Editing a nanobody against a Melghimiryces UPF0342 protein

The target was UPF0342 protein SAMN06264849_10187 from Melghimiryces: MSEENVYDKAHELARTIRSSEEWKALAKTWEDVDKNPEHRRYIEQFRELSMELQALQMQGKDPSQEKGEEWNRLLQKIQSDSTLSKYLESERRFGQLMADINRIVSGPVEELYKNSRGK

The starting binder was a 123-residue nanobody: QVQLQESGGGLVQAGSSLRLACAATGSLLFLLSMGWYRQAPGKQRGMVAIIRNNGSTDYADSVKGRFTISRDNAKNTVYLQMNSLKPEDTATYYCHAEMFRYDGGFAVDYDYWGQGTQVTVSS

In silico complex, binder last:
Amino acid sequence: MSEENVYDKAHELARTIRSSEEWKALAKTWEDVDKNPEHRRYIEQFRELSMELQALQMQGKDPSQEKGEEWNRLLQKIQSDSTLSKYLESERRFGQLMADINRIVSGPVEELYKNSRGK
Amino acid sequence: QVQLQESGGGLVQAGSSLRLACAATGSLLFLLSMGWYRQAPGKQRGMVAIIRNNGSTDYADSVKGRFTISRDNAKNTVYLQMNSLKPEDTATYYCHAEMFRYDGGFAVDYDYWGQGTQVTVSS
Repeated sequence: MSEENVYDKAHELARTIRSSEEWKALAKTWEDVDKNPEHRRYIEQFRELSMELQALQMQGKDPSQEKGEEWNRLLQKIQSDSTLSKYLESERRFGQLMADINRIVSGPVEELYKNSRGK
Repeated sequence: QVQLQESGGGLVQAGSSLRLACAATGSLLFLLSMGWYRQAPGKQRGMVAIIRNNGSTDYADSVKGRFTISRDNAKNTVYLQMNSLKPEDTATYYCHAEMFRYDGGFAVDYDYWGQGTQVTVSS
């Protein structure tokens, strides 16, 4: 008989994610980026710089003006190229799906804390 | 976290001008665009004007030639100059910022909204 098991449901969710339009677009657009070393390099640089600056921001530190300008320049390069822009858009769509899923699965914990605040 | 504060709304007669301001506080590091949306009673919220981090702009057809969006980076403030106001421009105007962050290893869009400022244009 079917049982409610958190890990079984997590595997079902993963299968559903793999079949989503968001995942398919991400996989296809990444395949297109990965075919061209220059395209791959721009995406990797943009991701690395974005994560570096985000880590500084989370530590309460300000990035240098040079790093901020470099980030803007990489973004503009990505947005001006059809292959790169399609990938970034697909990553943003998939990222939104994952953020929504995380919000749903975090709901029980958020409700626990919400119920304690008024007391 | 980004907080947006609108100002400059009011009651004016048709043909008048108003200038809305939206001051942003917090980090704008990952800003993609800022803009103005409006919602009239009984209508859906709609785009009015957008300015992107590269300076490019877009406008709703109903406001082209009358409204101008601009950004003062030194003050982290976006302005909407509204000329030749018409009664149909009556709405609550909301400042909007689109930003992204990496969350769970992926870029994710985050939308931030101001509280809105009322613009009323009487004939």

The site was largely helical, mixing hydrophobic target residues such as Phe46, Trp71 and Leu75 with polar and charged ones such as Ser50, Glu91 and Arg92. All three binding loops (CDRs) reached it. Numbering runs sequentially along each chain, without an antibody scheme. Every structure and binding outcome here was computed, not measured. Each candidate was made by editing the reference, the best binder so far, and was compared with it.

With Asn54Gly and Asp109Trp, the first candidate was predicted to bind better than the starting reference. In CDR2, Gly54 gave up most of the contact with target Gln76. In CDR3, Trp109 lost aspartate's salt bridge to target Arg92 but still lay against it and reached target Leu88. The two effects could not be separated, and both edits were carried forward.

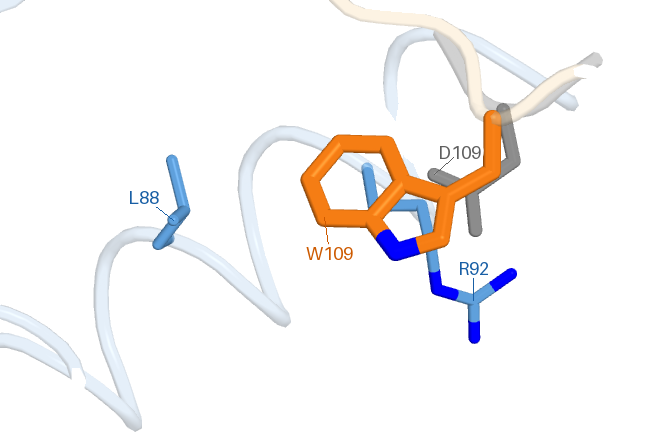
Asp109Trp, with the old side chain gray, the new one orange, and target Leu88 and Arg92 blue. Here and below, any dashes link polar atoms that lie close in one sampled model; a bond that most other predictions lack is treated as absent in the text.

Together, Leu29Val, Phe30Asn, Met99Thr and Phe100Leu favored binding in the model. Val29 kept leucine's contacts and added a backbone hydrogen bond to target Gln57. Where Phe30 had offered only packing, Asn30 hydrogen-bonded to the target's Trp71 and Ser50 backbone. Leu100 stayed against target Phe46 but left Trp71, and binder position 99 had no stable contact before or after. The new hydrogen bonds may have helped, though no edit was isolated. This candidate became the reference.

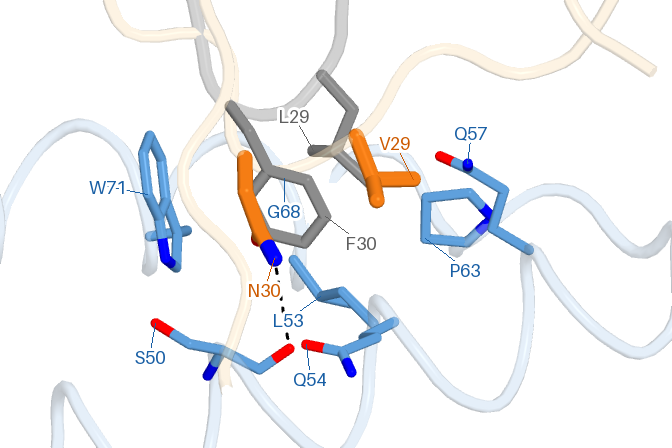
Phe30Asn and Leu29Val among target residues including Ser50, Leu53, Gln57 and Trp71.

The next edit was Asn30Tyr, and predicted binding worsened sharply. Tyrosine hydrogen-bonded to the backbone of target Leu53 and Gln54 instead of to Ser50 and Trp71, and binder Ser27 lost its bond to target Asp62. This spot apparently suited a small amide better than a ring, even one able to form hydrogen bonds. Asn30 stayed.

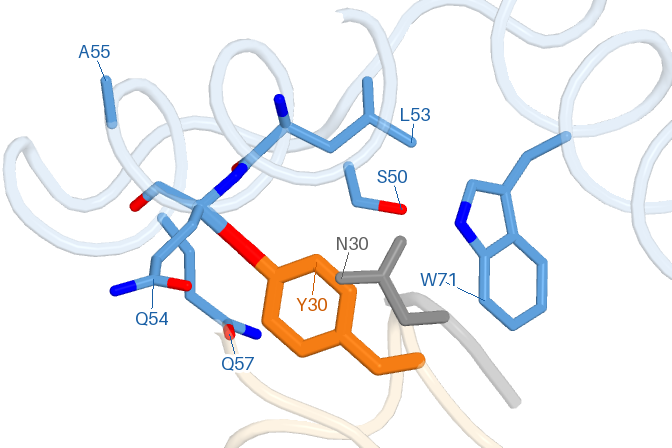
Asn30Tyr beside target Ser50, Leu53, Gln54 and Trp71.

With Gly104Leu, computed binding stayed about level. Neither residue made lasting contact with the target, so the added hydrophobic surface presumably had nothing to bury itself against. The edit was not kept.

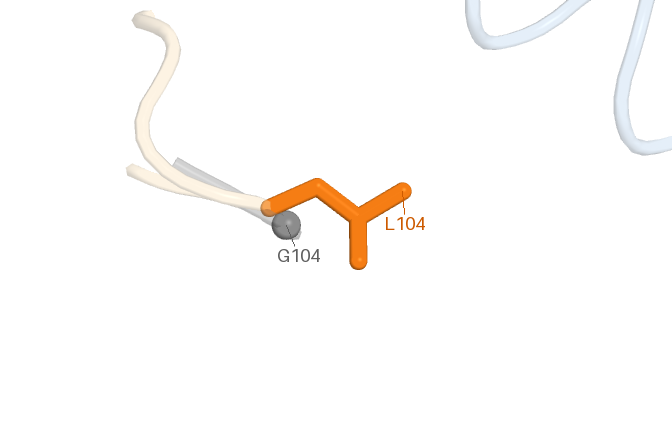
Gly104Leu, with no target residue near enough to draw.

Ser27Thr, Leu100Arg, Tyr102Arg and Gly105Thr gave what was expected to be a poorer binder than the reference. Thr27 preserved the bond to target Asp62, and Arg100 gained a salt bridge to target Glu91. However, Arg102 lost tyrosine's packing against target Arg47, Ser50 and Met51 and put a positive charge beside Arg47, while Thr105 lost glycine's backbone bond to that same arginine. Repulsion and lost contacts may have outweighed the new bridge, and the candidate was set aside.

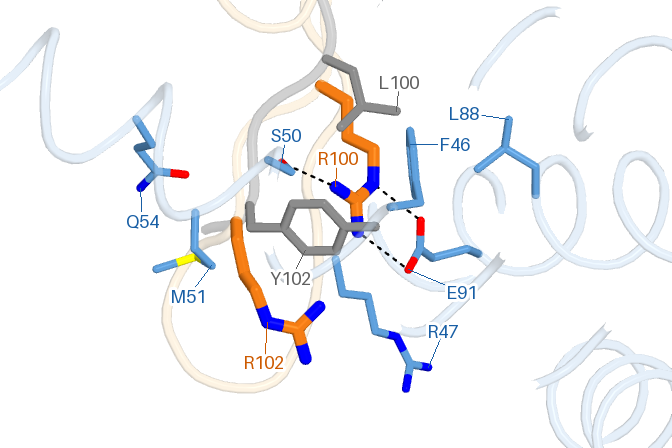
Tyr102Arg and Leu100Arg near target Phe46, Arg47, Ser50 and Glu91.

Leu100Val, within CDR3, was predicted to disfavor binding. The shorter side chain touched target Trp71 instead of Phe46, and binder Val29 lost contact with target Pro63. Leucine's extra reach toward Phe46 seemed to matter, and it was retained.

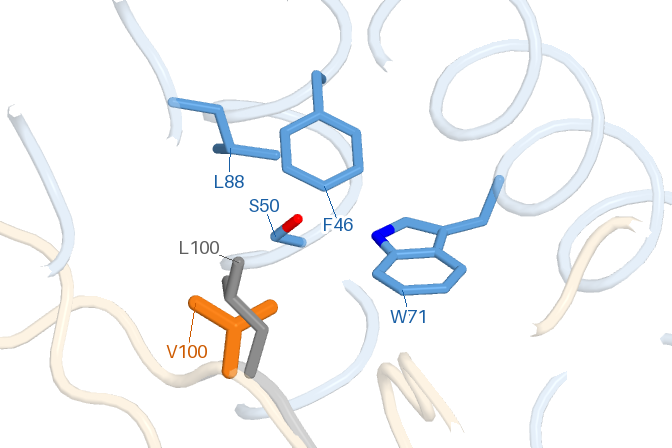
Leu100Val with target Phe46, Ser50, Trp71 and Leu88.

For Leu28Phe, Val29Ile, Leu32Phe and Phe106Ile, the modelled consequence was much weaker binding. Phe28 found no stable partner, and Ile29 lost target Pro63 and the backbone bond to Gln57. Phe32 added contact with target Leu88, whereas Ile106 lost the aromatic packing against target Phe94. This candidate alone could not show which edit cost most, and none was kept.

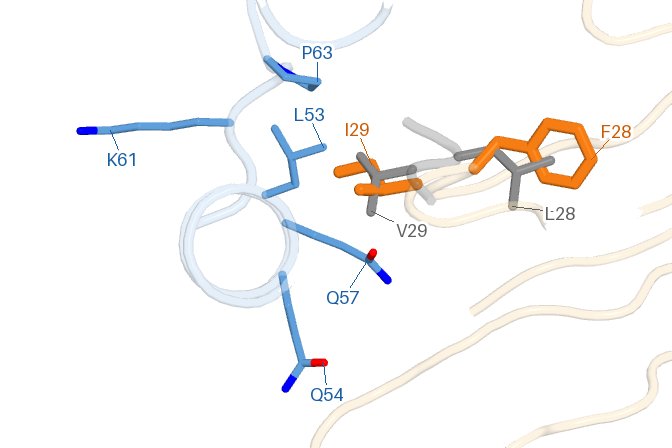
Val29Ile and Leu28Phe near target Leu53, Gln57 and Pro63.

After Ser27Arg, Leu31Ser, Tyr102Trp and Gly105Pro, expected binding went down. Arg27 formed a salt bridge with target Asp62, and Ser31, like leucine, only grazed the target. Trp102 added packing against target Phe46 but lost tyrosine's hydrogen bond to Glu91. Pro105, which restricts the backbone, lost the bond to target Arg47. The gains apparently did not repay the losses, and the reference stood.

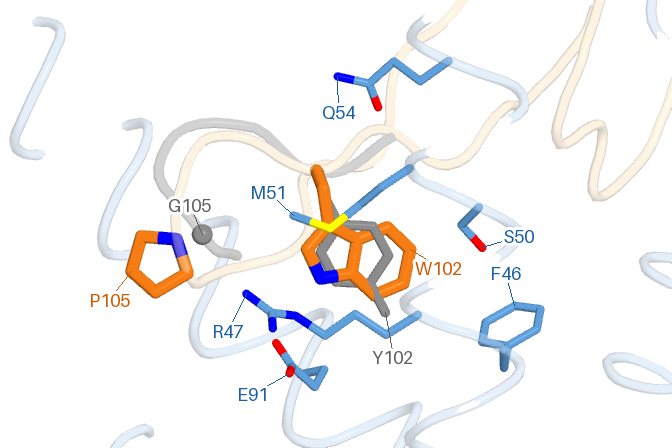
Tyr102Trp and Gly105Pro beside target Phe46, Arg47, Met51 and Glu91.

Leu32Phe alone was predicted to make a far poorer binder. Leucine had rested against target Leu75, and the ring also reached Phe46, Trp71 and Leu88. Yet binder Ser27 and Val29 lost contacts with target Asp62, Gln57 and Pro63, suggesting that the bulk displaced CDR1. More contact at one residue can come at its neighbors' expense. The edit was dropped, and it may also explain much of the loss in the earlier candidate that contained it.

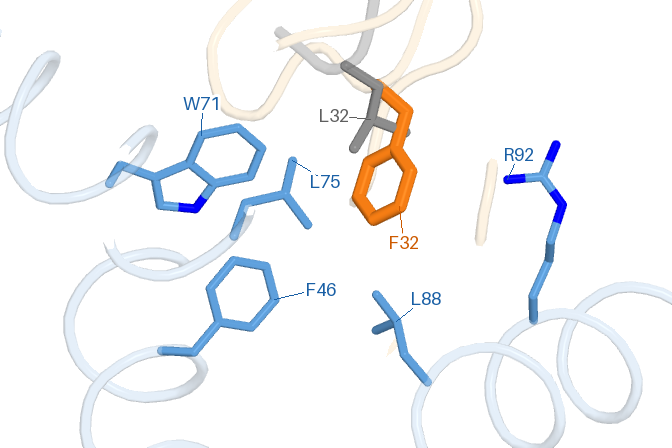
Leu32Phe among target Phe46, Trp71, Leu75 and Leu88.

Leu31Asn and Gly105Trp had a roughly neutral influence on computed binding. Binder position 31 remained at the fringe of target Trp71 and Leu75. Trp105 lost the backbone bond to target Arg47 and merely brushed Glu91, so that bond seemed dispensable. Neither edit was adopted.

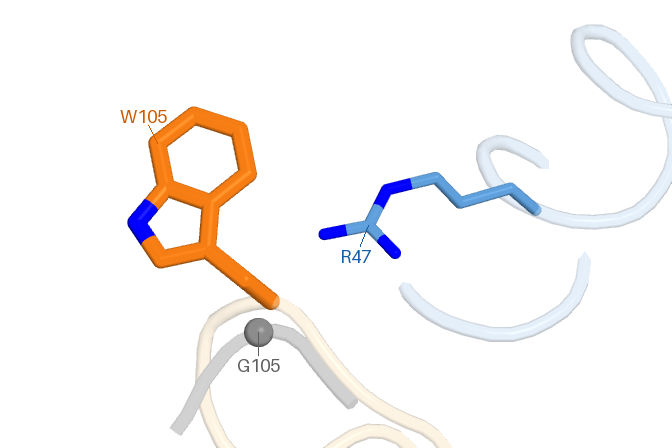
Gly105Trp with target Arg47.

Next came Asn53Ser and Val108Gly, and modelled binding worsened. Binder Asn53 had hydrogen-bonded to target Asn72 and Gln76 while lying against Leu75, but the shorter serine scarcely reached that helix. Binder position 108 had no steady partner either way. The lost amide was a plausible cause, although glycine might also have loosened CDR3. The reference was unchanged.

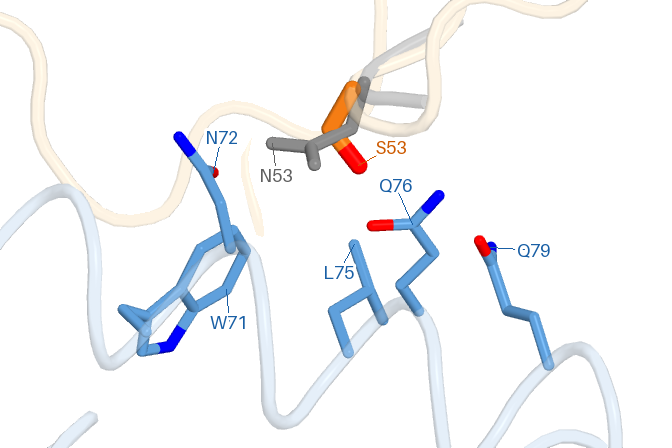
Asn53Ser near target Asn72, Leu75 and Gln76.

With Leu32Met and Tyr102Gly, predicted binding fell steeply. The binder could not be placed reliably, so no new contacts could be read. Glycine removed the ring that had covered target Arg47, Ser50 and Met51, a likely cost, but replacing the leucine beside target Leu75 may have contributed. Both edits were discarded.

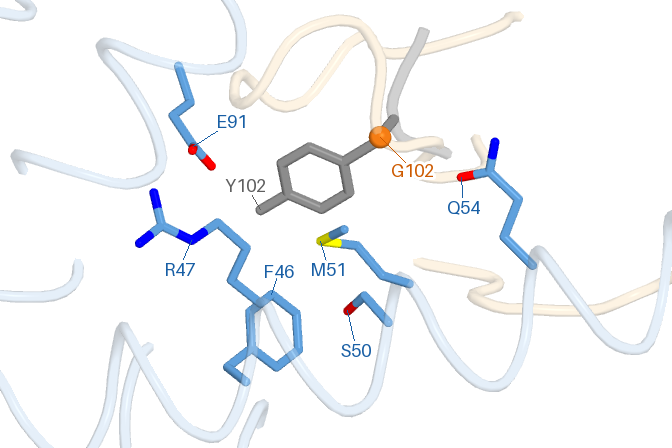
Tyr102Gly with target Arg47, Ser50, Met51 and Glu91.

The candidate carrying Asn53Asp and Tyr102Phe was expected to bind far less well than the reference. Asp53 still touched target Asn72 but lost the hydrogen bonds to it and Gln76, along with the Leu75 contact. Phe102 kept the ring's packing but lost the bond to target Glu91. Each edit preserved shape while removing a hydrogen-bond donor, which may explain the loss, though their shares were unknown. Neither was kept.

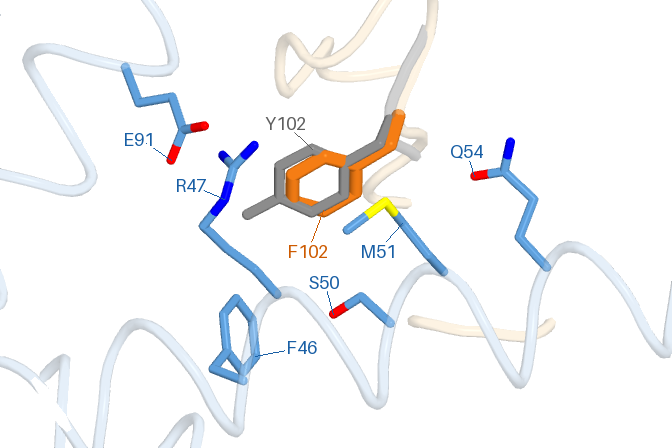
Tyr102Phe beside target Arg47, Ser50, Met51 and Glu91.

Val29Met, Leu32Trp, Phe106Leu and Tyr112Arg strongly disfavored binding in the prediction. The modelled complex was too uncertain for contacts to explain why. Crowding by Trp32 would fit the result for phenylalanine there, but the other edits could also have mattered. The reference remained in place.

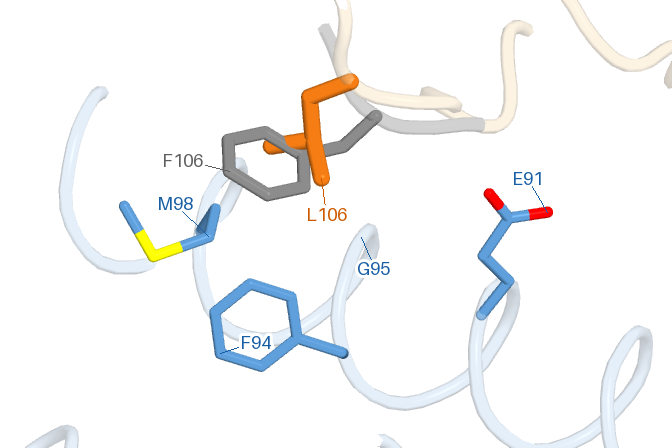
Phe106Leu with target Glu91, Phe94, Gly95 and Met98.

When Trp109Asp restored the starting residue, predicted binding improved. Tryptophan had only leaned on target Arg92, whereas aspartate formed a salt bridge with it. Binder Glu98 also gained a bridge to that arginine, and binder Leu100 packed against it. Charge pairing seemed to suit this spot better than bulk. The first candidate's gain might therefore have come from Asn54Gly, although the surrounding loops had since been edited. This candidate became the reference.

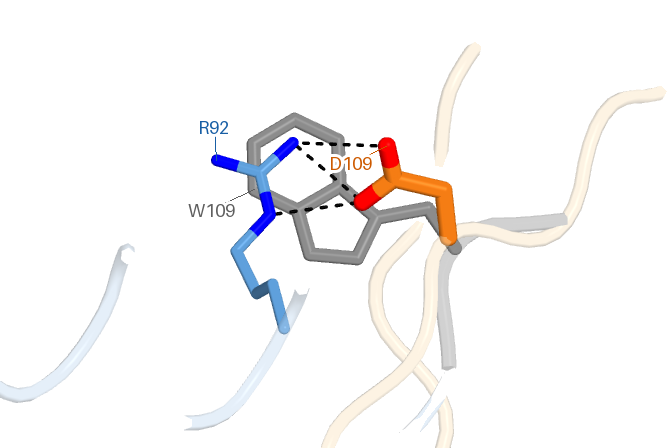
Trp109Asp beside target Arg92.

With Glu98Lys and Gly104Leu, expected binding held roughly steady. Lys98 lost the salt bridge to target Arg92, while Leu104 now reached the target's Met98 and Asn102. Either the effects offset each other or both were small. The edits were not carried forward.

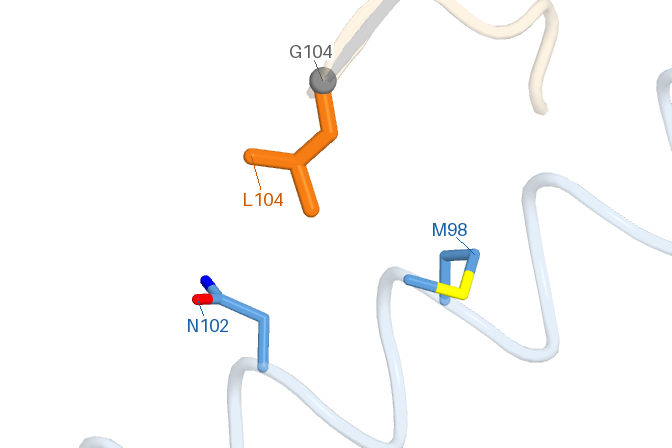
Gly104Leu near target Met98 and Asn102.

The best design overall was the reference produced by Trp109Asp. It differed from the start by Leu29Val, Phe30Asn, Asn54Gly, Met99Thr and Phe100Leu, had a confidently modelled interface, and was predicted to bind far better: QVQLQESGGGLVQAGSSLRLACAATGSLVNLLSMGWYRQAPGKQRGMVAIIRNGGSTDYADSVKGRFTISRDNAKNTVYLQMNSLKPEDTATYYCHAETLRYDGGFAVDYDYWGQGTQVTVSS

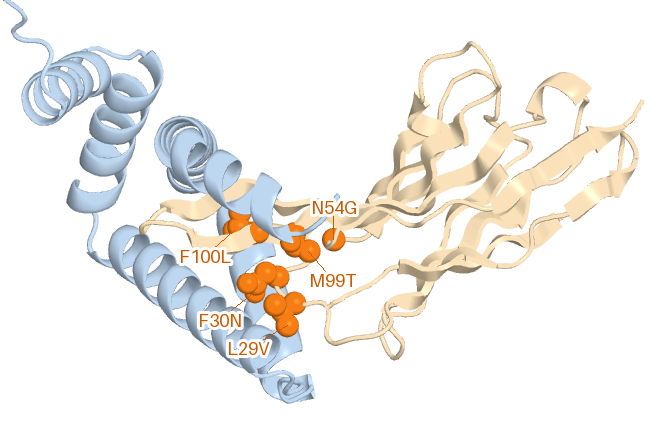
The whole final complex, with the target pale blue, the binder pale orange, and side chains that differ from the start as orange spheres.

Against this target, the predictions favored a compact CDR1: Val29 against target Leu53, Gln57 and Pro63, Asn30 bonding to target Ser50 and Trp71, and Leu32 on target Leu75. In CDR2, they appeared to prefer the neutral amide of Asn53 beside target Asn72. In CDR3, they favored Leu100 reaching target Phe46 and acidic Asp109 pairing with target Arg92. The best design also kept aromatic Tyr102 across target Arg47, Ser50 and Met51, and Phe106 against target Phe94, although binder positions 29, 53, 102 and 106 were only edited alongside others. Binder positions 31, 104 and 105 tolerated some change. The predictions argued against rings at binder positions 30 and 32, shortening Leu100 to valine and, less certainly, placing a positive charge beside target Arg47.